Biochemist: What is the target, and where does the binder sit?

Structural biologist: It is the flagellar protein FliT from Acidihalobacter, possibly just one domain. The binder, a nanobody, sits against two helical stretches. All structures and outcomes here come from computer prediction, not measurement.

Biochemist: Here are the sequences, numbered sequentially along each chain rather than by an antibody scheme.

Target: MQTRASRVDLLATLIRNARALLAEAARVSDWESLLAREEKLRHELSAVLADPIQSEEVAAVRIALQELLALNQQTVAIIENRMNEASSALQHVSLVQRAAQAYGHTANCSP

Starting nanobody: DVQLVESGGGLVQPGGSLRLSCAASESISDIPLLAWYRQGPGEQRELVAVISSGGRTDYADSVKGRFTISRDNAKNMVYLLMSNLRPEDTAVYYCNRDENGPWGQGTQVTVSS

Predicted starting complex, target first:
Amino acid sequence: MQTRASRVDLLATLIRNARALLAEAARVSDWESLLAREEKLRHELSAVLADPIQSEEVAAVRIALQELLALNQQTVAIIENRMNEASSALQHVSLVQRAAQAYGHTANCSP
Amino acid sequence: DVQLVESGGGLVQPGGSLRLSCAASESISDIPLLAWYRQGPGEQRELVAVISSGGRTDYADSVKGRFTISRDNAKNMVYLLMSNLRPEDTAVYYCNRDENGPWGQGTQVTVSS
Repeated sequence: MQTRASRVDLLATLIRNARALLAEAARVSDWESLLAREEKLRHELSAVLADPIQSEEVAAVRIALQELLALNQQTVAIIENRMNEASSALQHVSLVQRAAQAYGHTANCSP
Repeated sequence: DVQLVESGGGLVQPGGSLRLSCAASESISDIPLLAWYRQGPGEQRELVAVISSGGRTDYADSVKGRFTISRDNAKNMVYLLMSNLRPEDTAVYYCNRDENGPWGQGTQVTVSS
């Protein structure tokens, strides 16, 4: 019978995954994928914390949660910037397309 | 696998100080949680101090204010500075990243007059 992974081991895995997500968020613009992965980490954390915390693990759990919160705050800030950049770009493109249609419907707006 | 080797234990009188060292065989920069544990005779292993890759630390209530954990990523070292030692601190001390092992040999700390 295999021993279960300890809560500390599971939290360390989540920290590793959160760090990887933050590093990826700094490099890519696909914020929808990043947001889905952040939500998955949050659900996994809830599952890891479902059982009551024992006195002998409190220090490790506290530190791990502080680390995860700090990583989450950085990742969310990047995702929000990506969302704002994408929204602004789409609004600009839409305005240009509407102006082109208003002036002539037209194939003569060929670049 | 990273190997963690503890050293720096010894015999010390109550009120004394020791610094334990934990040497890693590879980089510790990406290890999210590193910790010191201890196990007294006939007792279960207990968490003593923990340090995150971000530098955050915490301690068991029994050692808070007396022990300090630190890490030096450039040297691949984790340290435990123990001050104001008491007889109940007598134990084998282990450095580990994973409660399921593998565990090293540890380093014996004996606090006795």

Which residues make up the site?

Structural biologist: On the target, one stretch runs from Val8 to Arg19 and the other from Glu56 to Ala70. They mix small or hydrophobic side chains, such as Ala12, Ile15 and Ile63, with charged ones, such as Asp9, Arg16, Arg62 and Glu67.

Biochemist: The first trial is Ser53Val, in the nanobody's CDR2, where the serine hydrogen-bonds to the target's Glu67. What happens?

Structural biologist: Predicted affinity rises sharply. Valine packs against the target's Arg19 and Glu67, and covering the nonpolar stems of those side chains probably outweighs the lost hydrogen bond. The binder's Glu99 also loses contact with the target's Val8. This design becomes the baseline, the best so far, on which further substitutions are made.

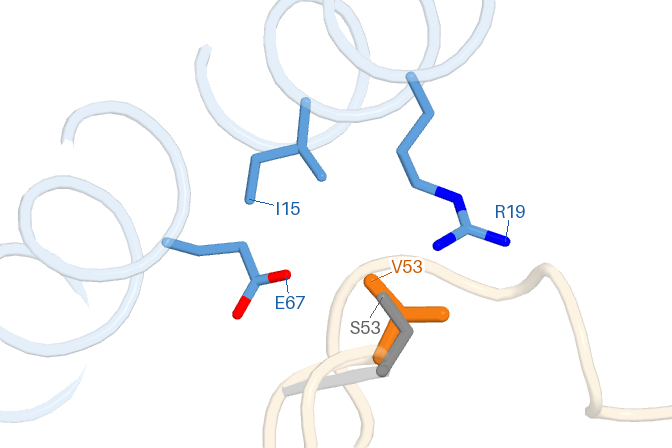
Ser53Val beside the target's Ile15, Arg19 and Glu67, with the old side chain gray, the new one orange and target residues blue. Throughout, dashed lines are the polar contacts of just the one model drawn; the text counts only contacts that most of the models share.

Biochemist: What about Asp98His + Asn100Asp, in CDR3? Asp98 touches the target's Ala12 and forms a salt bridge with Arg16, while Asn100's backbone hydrogen-bonds to the target's Asp9.

Structural biologist: The pair is predicted to be advantageous, and both join the baseline. His98 lies against the target's Val8, and Asp100 holds no steady contact. The new packing may compensate for the salt bridge, but neither substitution can be credited separately.

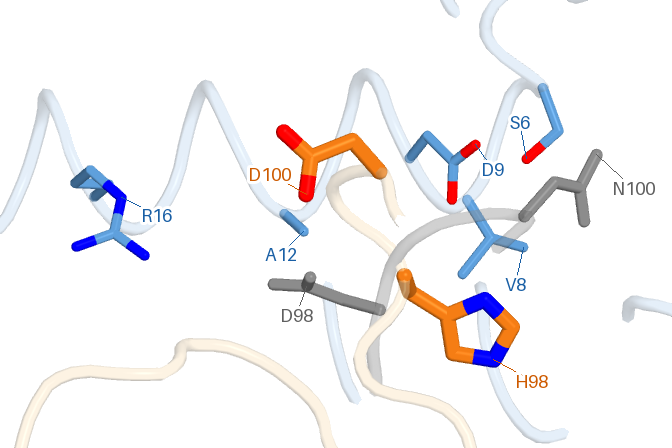
Asp98His + Asn100Asp with the target's Val8, Asp9, Ala12 and Arg16.

Biochemist: Ser52, in CDR2, both touches and hydrogen-bonds to the target's Glu67. How does Ser52His fare?

Structural biologist: The predicted effect is strongly negative, and no reliable binding arrangement emerges. A ring may be too bulky where a small hydroxyl meets the carboxylate.

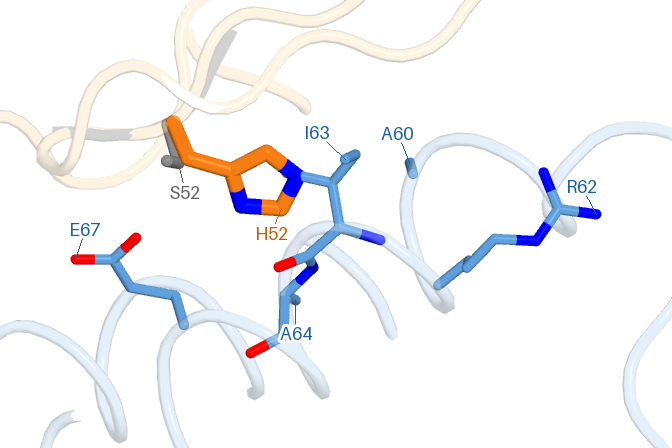
Ser52His, laid onto the earlier design's pose, near the target's Ile63, Ala64 and Glu67.

Biochemist: In CDR1, Leu33 rests on the target's Ala12 and Ile15. And Leu33Phe?

Structural biologist: Predicted affinity falls steeply. The ring keeps those partners and also reaches the target's Val8, Leu11, Ile63 and Ala64, while the binder's Val50 loses the target's Ala60. It may wedge against both helices and disturb the fit, so touching more need not help.

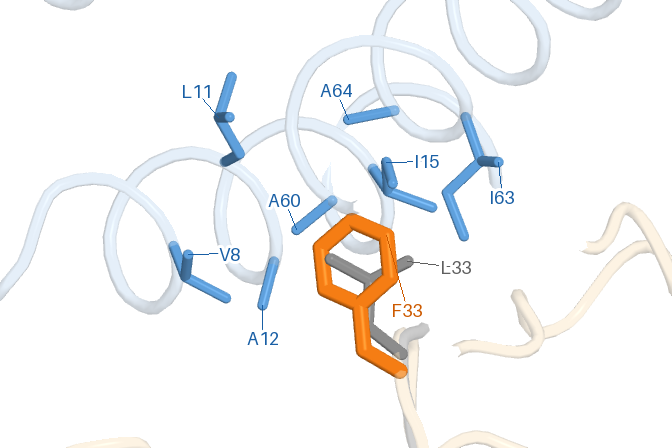
Leu33Phe among the target's Val8, Leu11, Ala12, Ile15, Ile63 and Ala64.

Biochemist: Next is Ser29Glu + Val53Lys. Ser29, in CDR1, only grazes the target's Arg19, while Val53 packs against Arg19 and Glu67.

Structural biologist: Together they are predicted to be very damaging, leaving the nanobody's placement uncertain. Lysine might lose valine's compact fit and repel Arg19, though the glutamate could also contribute.

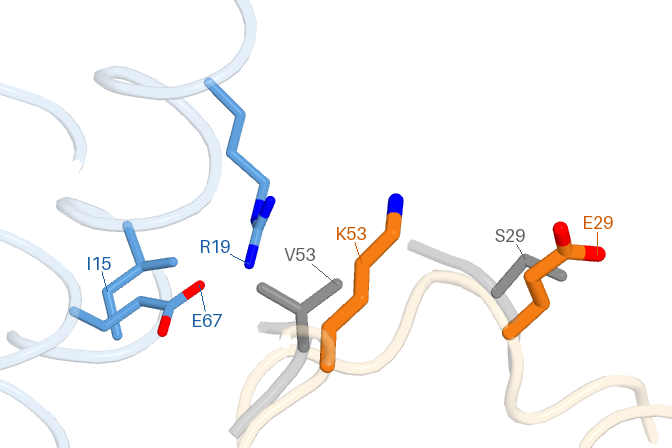
Ser29Glu + Val53Lys near the target's Ile15, Arg19 and Glu67.

Biochemist: Gly101, in CDR3, has no stable contact with the target. What does Gly101Tyr do?

Structural biologist: Its predicted effect is positive, and it is carried into the baseline. The tyrosine makes no steady contact either, but the binder's His98 and Glu99 gain contacts with the target's Asp9, and Glu99 with Thr13. Meanwhile the binder's Val50 loses packing on Ala60, as do Ser52 and Arg56 on Glu67. Replacing a flexible glycine may settle the loop, an indirect effect that the contacts cannot confirm.

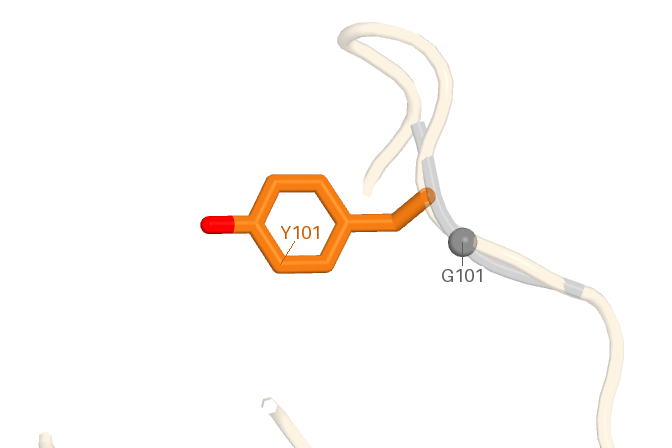
Gly101Tyr, with no target residue close enough to be drawn.

Biochemist: Asp58, in CDR2, forms a salt bridge with the target's Arg62 and touches Ala59 and Ile63. What of Asp58Glu?

Structural biologist: It is predicted to be tolerated, with no clear gain, so the baseline keeps aspartate. Glutamate makes the same contacts, suggesting that the flexible arginine accommodates either length of acid.

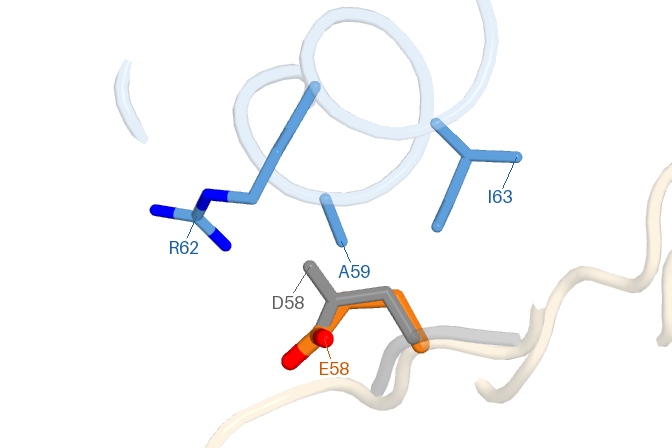
Asp58Glu with the target's Ala59, Arg62 and Ile63.

Biochemist: Then comes Leu33Asp + Ser52Lys, replacing the leucine on the target's Ala12 and Ile15 and the serine bonded to Glu67.

Structural biologist: Predicted affinity falls a long way, and no trustworthy complex forms. Aspartate would bring charge onto a hydrophobic patch, and lysine may be too long despite complementing Glu67. Either could be responsible.

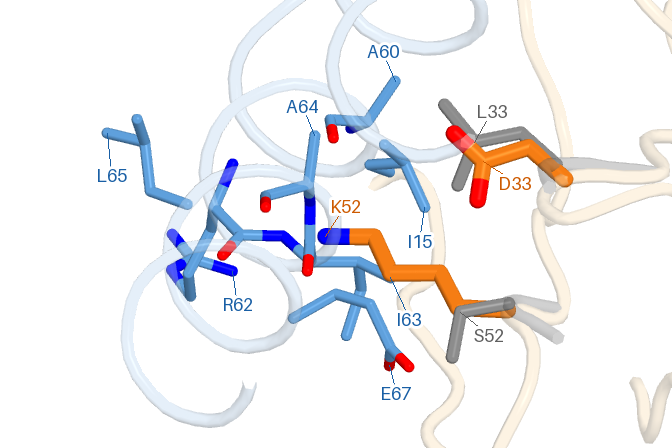
Leu33Asp + Ser52Lys, laid onto the earlier design's pose, near the target's Ile15, Ile63 and Glu67.

Biochemist: And Ile31Phe + Pro32Phe, in CDR1? Ile31 just brushes the target's Arg16, and Pro32 nestles against Ala12, Ile15 and Arg16.

Structural biologist: The predicted effect is heavily negative, with no well-defined position for the binder. Two aromatic rings may crowd the helix, and losing proline may loosen the loop, but their shares cannot be separated.

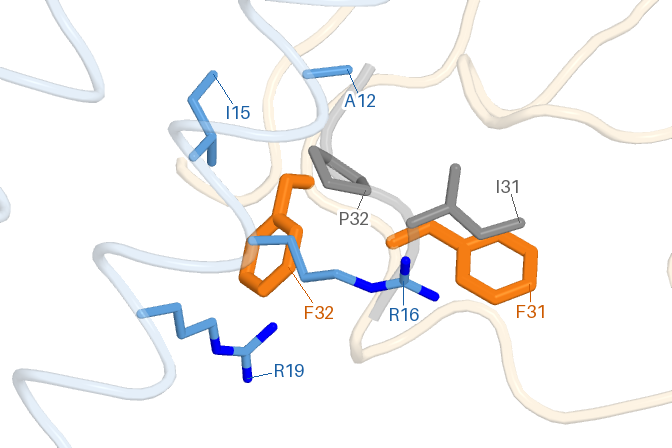
Ile31Phe + Pro32Phe with the target's Ala12, Ile15, Arg16 and Arg19.

Biochemist: How about Ser52Ile, again at the serine that hydrogen-bonds to the target's Glu67?

Structural biologist: That is predicted to be severely damaging. Isoleucine packs on the target's Ile63 and Glu67, but its side chain cannot hydrogen-bond. The binder's Val53 and Gly54 also lose Glu67, and Leu33 loses Ile15. As with histidine, extra bulk seems to spoil a close fit.

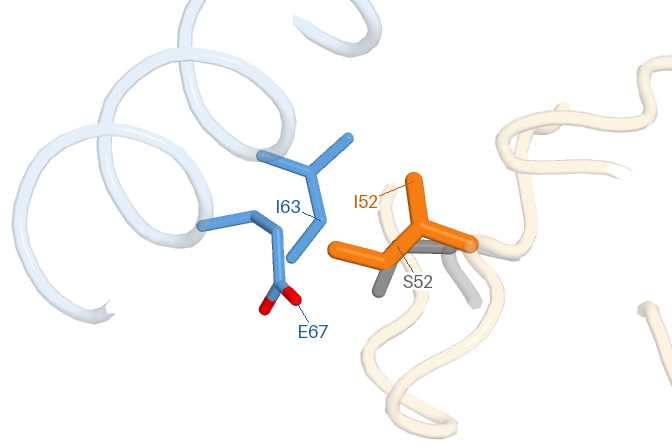
Ser52Ile against the target's Ile63 and Glu67.

Biochemist: Thr57, in CDR2, makes only glancing contact with the target's Ile63. What follows from Thr57Ser?

Structural biologist: Predicted affinity holds about level, and the baseline stands. Serine is just as peripheral, so the methyl group probably matters little. The binder's Val50 and Ser52 regain packing on the target's Ala60 and Glu67, without evident benefit.

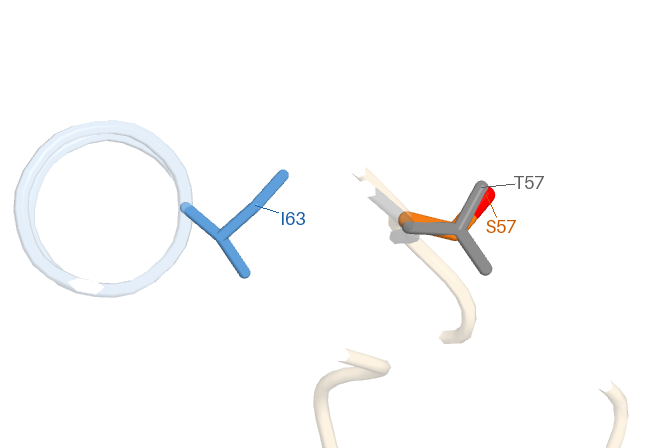
Thr57Ser near the target's Ile63.

Biochemist: Consider Leu33Val + Asp58Leu. Leu33 covers the target's Ala12 and Ile15, while Asp58 pairs with Arg62 and touches Ala59 and Ile63.

Structural biologist: Predicted affinity falls markedly, and the docking becomes unreliable. Valine may be too short for its patch, and leucine cannot form the salt bridge. This trial does not show which matters more.

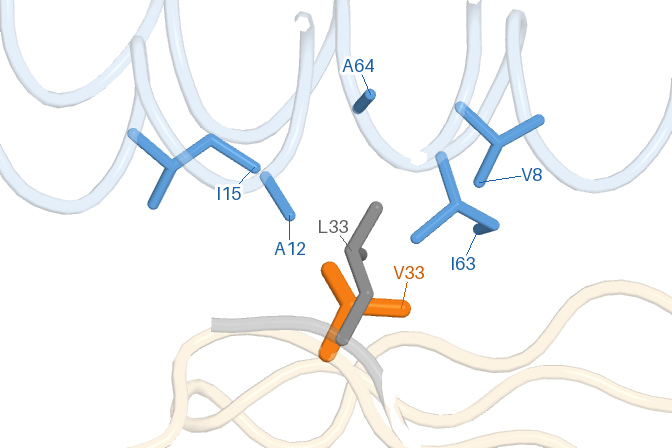
Leu33Val, laid onto the earlier design's pose, near the target's Ala12, Ile15 and Ile63.

Biochemist: What about Gly54Phe + Asp100Tyr? Gly54's backbone hydrogen-bonds to the target's Glu67. In the current baseline, Asp100's backbone bonds to the target's Asp9, with their like charges close together.

Structural biologist: The combination is predicted to be highly damaging and yields no convincing complex. Any relief of charge repulsion is apparently outweighed, perhaps because one ring or both disrupt those close backbone approaches.

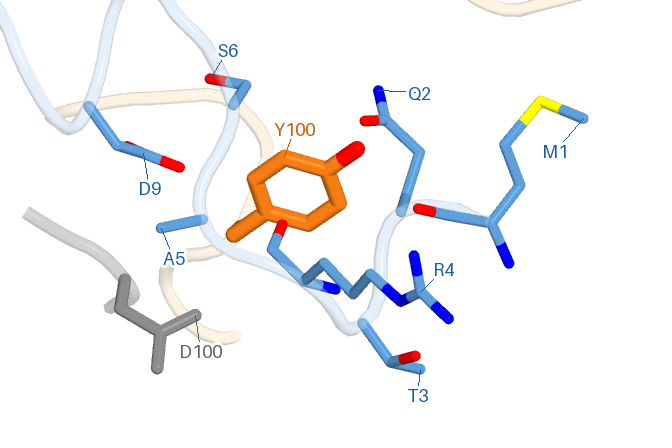
Asp100Tyr, laid onto the earlier design's pose, near the target's Arg4, Ser6 and Asp9.

Biochemist: And Val53Leu + Asp58Arg? The valine lies against the target's Arg19 and Glu67, and the aspartate against Ala59 and Ile63, bridging to Arg62.

Structural biologist: A large negative effect is predicted, with the binding mode unresolved. Arginine would face Arg62 with a like charge, a plausible cause, though leucine's different shape may matter too.

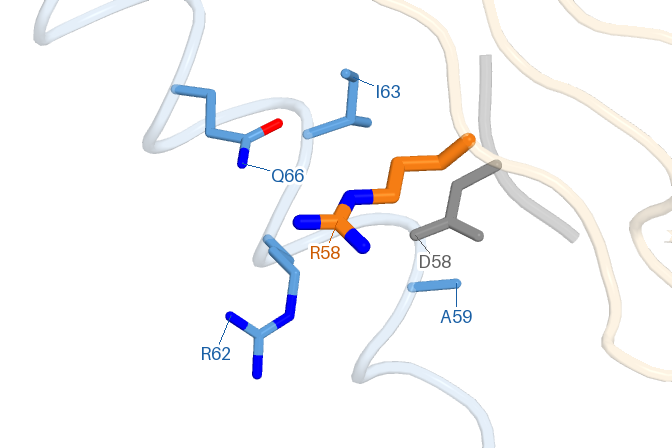
Asp58Arg with the target's Ala59, Arg62, Ile63 and Gln66.

Biochemist: The binder's Tyr59, in CDR2, scarcely reaches the target's Ala59. How does Tyr59Val do?

Structural biologist: It is predicted to be tolerated but is not adopted. Valine hardly meets Ala59 either, so the ring seems to add little to the interface. The binder's Val50 and Arg56 pick up packing on the target's Ala60 and Glu67.

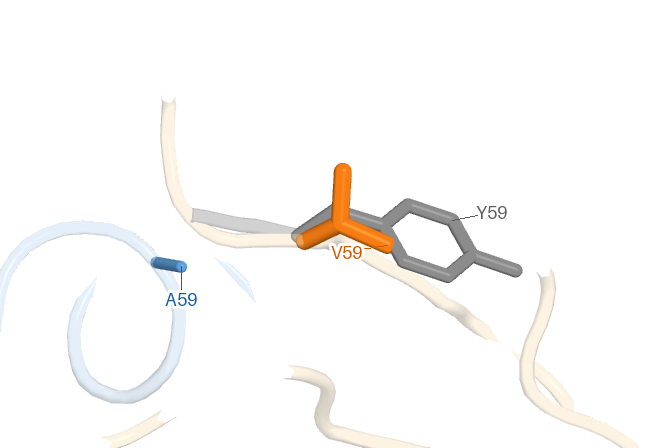
Tyr59Val near the target's Ala59.

Biochemist: His98 sits against the target's Val8 and Asp9. What happens with His98Lys?

Structural biologist: Predicted affinity falls, though less drastically than in the other losses. Lysine gives up that packing and brings its positive charge near the target's Arg16, both likely costs. Elsewhere, the binder's Val50 and Asp58 gain packing on Ala60 and Arg62, while its Leu47 loses the target's Ala59.

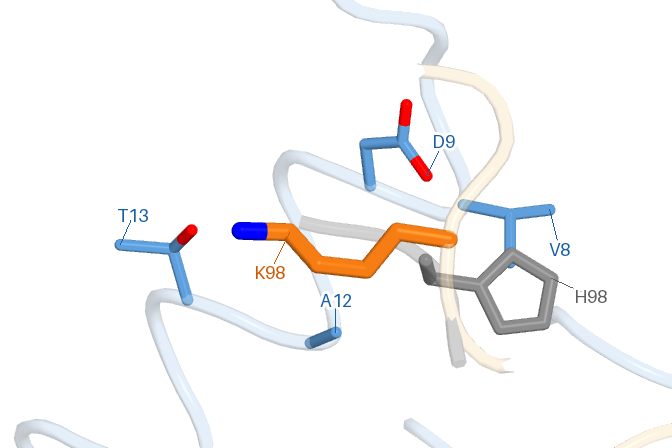
His98Lys with the target's Val8, Asp9, Ala12 and Thr13.

Biochemist: What of Leu33Lys, at the leucine resting on the target's Ala12 and Ile15?

Structural biologist: The predicted effect is sharply negative, and the nanobody finds no dependable placement. Burying a charge against that nonpolar surface is probably costly.

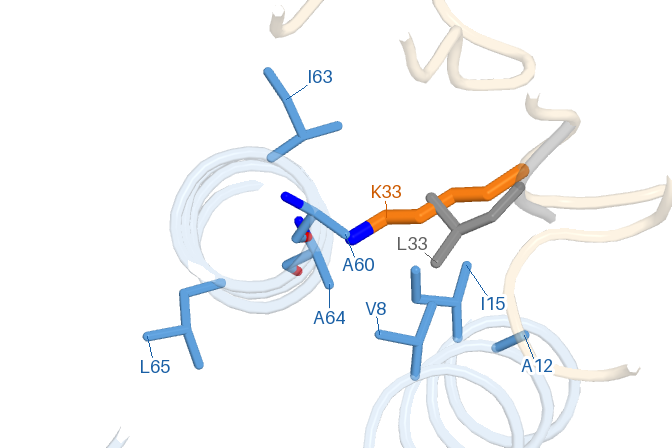
Leu33Lys, laid onto the earlier design's pose, among the target's Ala12, Ile15, Ile63 and Ala64.

Biochemist: And Leu33Thr, replacing the same contact with Ala12 and Ile15?

Structural biologist: It is predicted to be very damaging too, again without a credible complex. Threonine is shorter and more polar, and likely underfills the patch. Given phenylalanine and lysine, both shape and hydrophobicity seem to count.

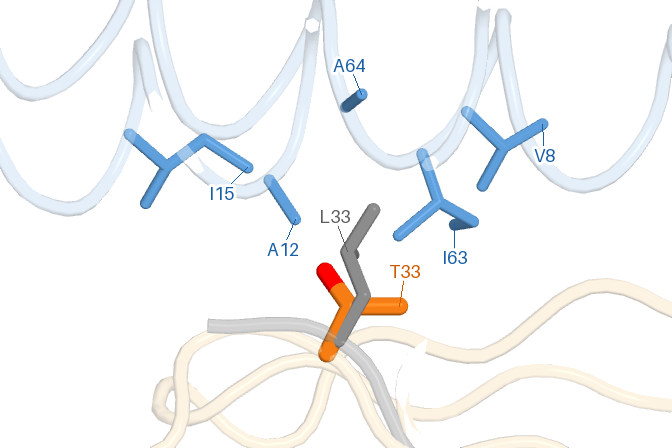
Leu33Thr, laid onto the earlier design's pose, near the target's Ala12, Ile15 and Ile63.

Biochemist: What does Gly54Tyr do, where the glycine backbone bonds to the target's Glu67?

Structural biologist: Predicted affinity falls greatly, and the binder's position is left undetermined. This isolates position 54 and fits the earlier pair containing phenylalanine. The turn may need glycine's backbone freedom, or lack room for a ring.

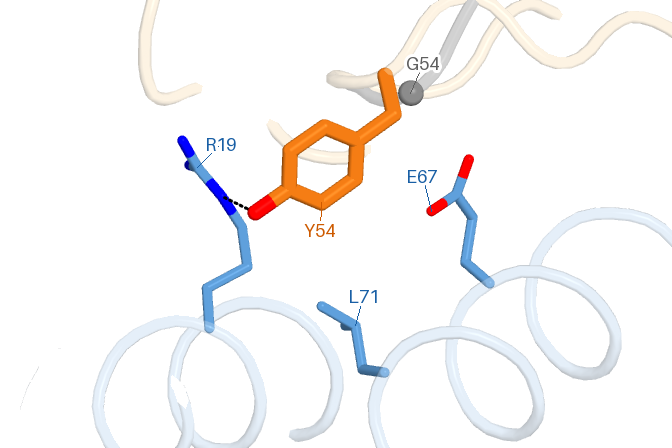
Gly54Tyr near the target's Arg19, Glu67 and Leu71.

Biochemist: Which design comes out best overall?

Structural biologist: The one carrying Ser53Val + Asp98His + Asn100Asp + Gly101Tyr. Its predicted affinity is far above the starting design's, and its interface is modelled with confidence.

Its sequence is: DVQLVESGGGLVQPGGSLRLSCAASESISDIPLLAWYRQGPGEQRELVAVISVGGRTDYADSVKGRFTISRDNAKNMVYLLMSNLRPEDTAVYYCNRHEDYPWGQGTQVTVSS

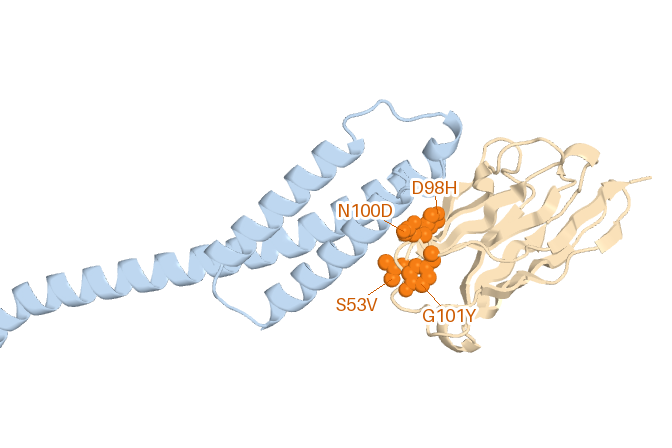
The whole final complex, with the target pale blue, the binder pale orange and side chains that differ from the start as orange spheres.

Biochemist: So what does this target want from a binder?

Structural biologist: The predictions favor a close hydrophobic fit on the target's Ala12 and Ile15, supplied by the binder's Leu33 with Pro32 alongside. Around the target's Glu67, they favor a small hydrogen-bonding serine at binder position 52, a compact valine at 53 and glycine at 54, with Arg56 adding a salt bridge. The binder's Leu47 and Val50 cover the patch from the target's Ala59 to Ile63, although they, like Arg56, go untested. Either acid at binder position 58 suits the target's Arg62.

In CDR3, the predictions favor histidine over lysine at 98 and tyrosine over glycine at 101, with Glu99 pairing with the target's Arg16 and the backbone bonding to Asp9. Binder positions 57 and 59 appear forgiving. They argue against aromatic, charged or short polar replacements at 33, bulk at 52 or 54, and probably positive charge facing the target's arginines.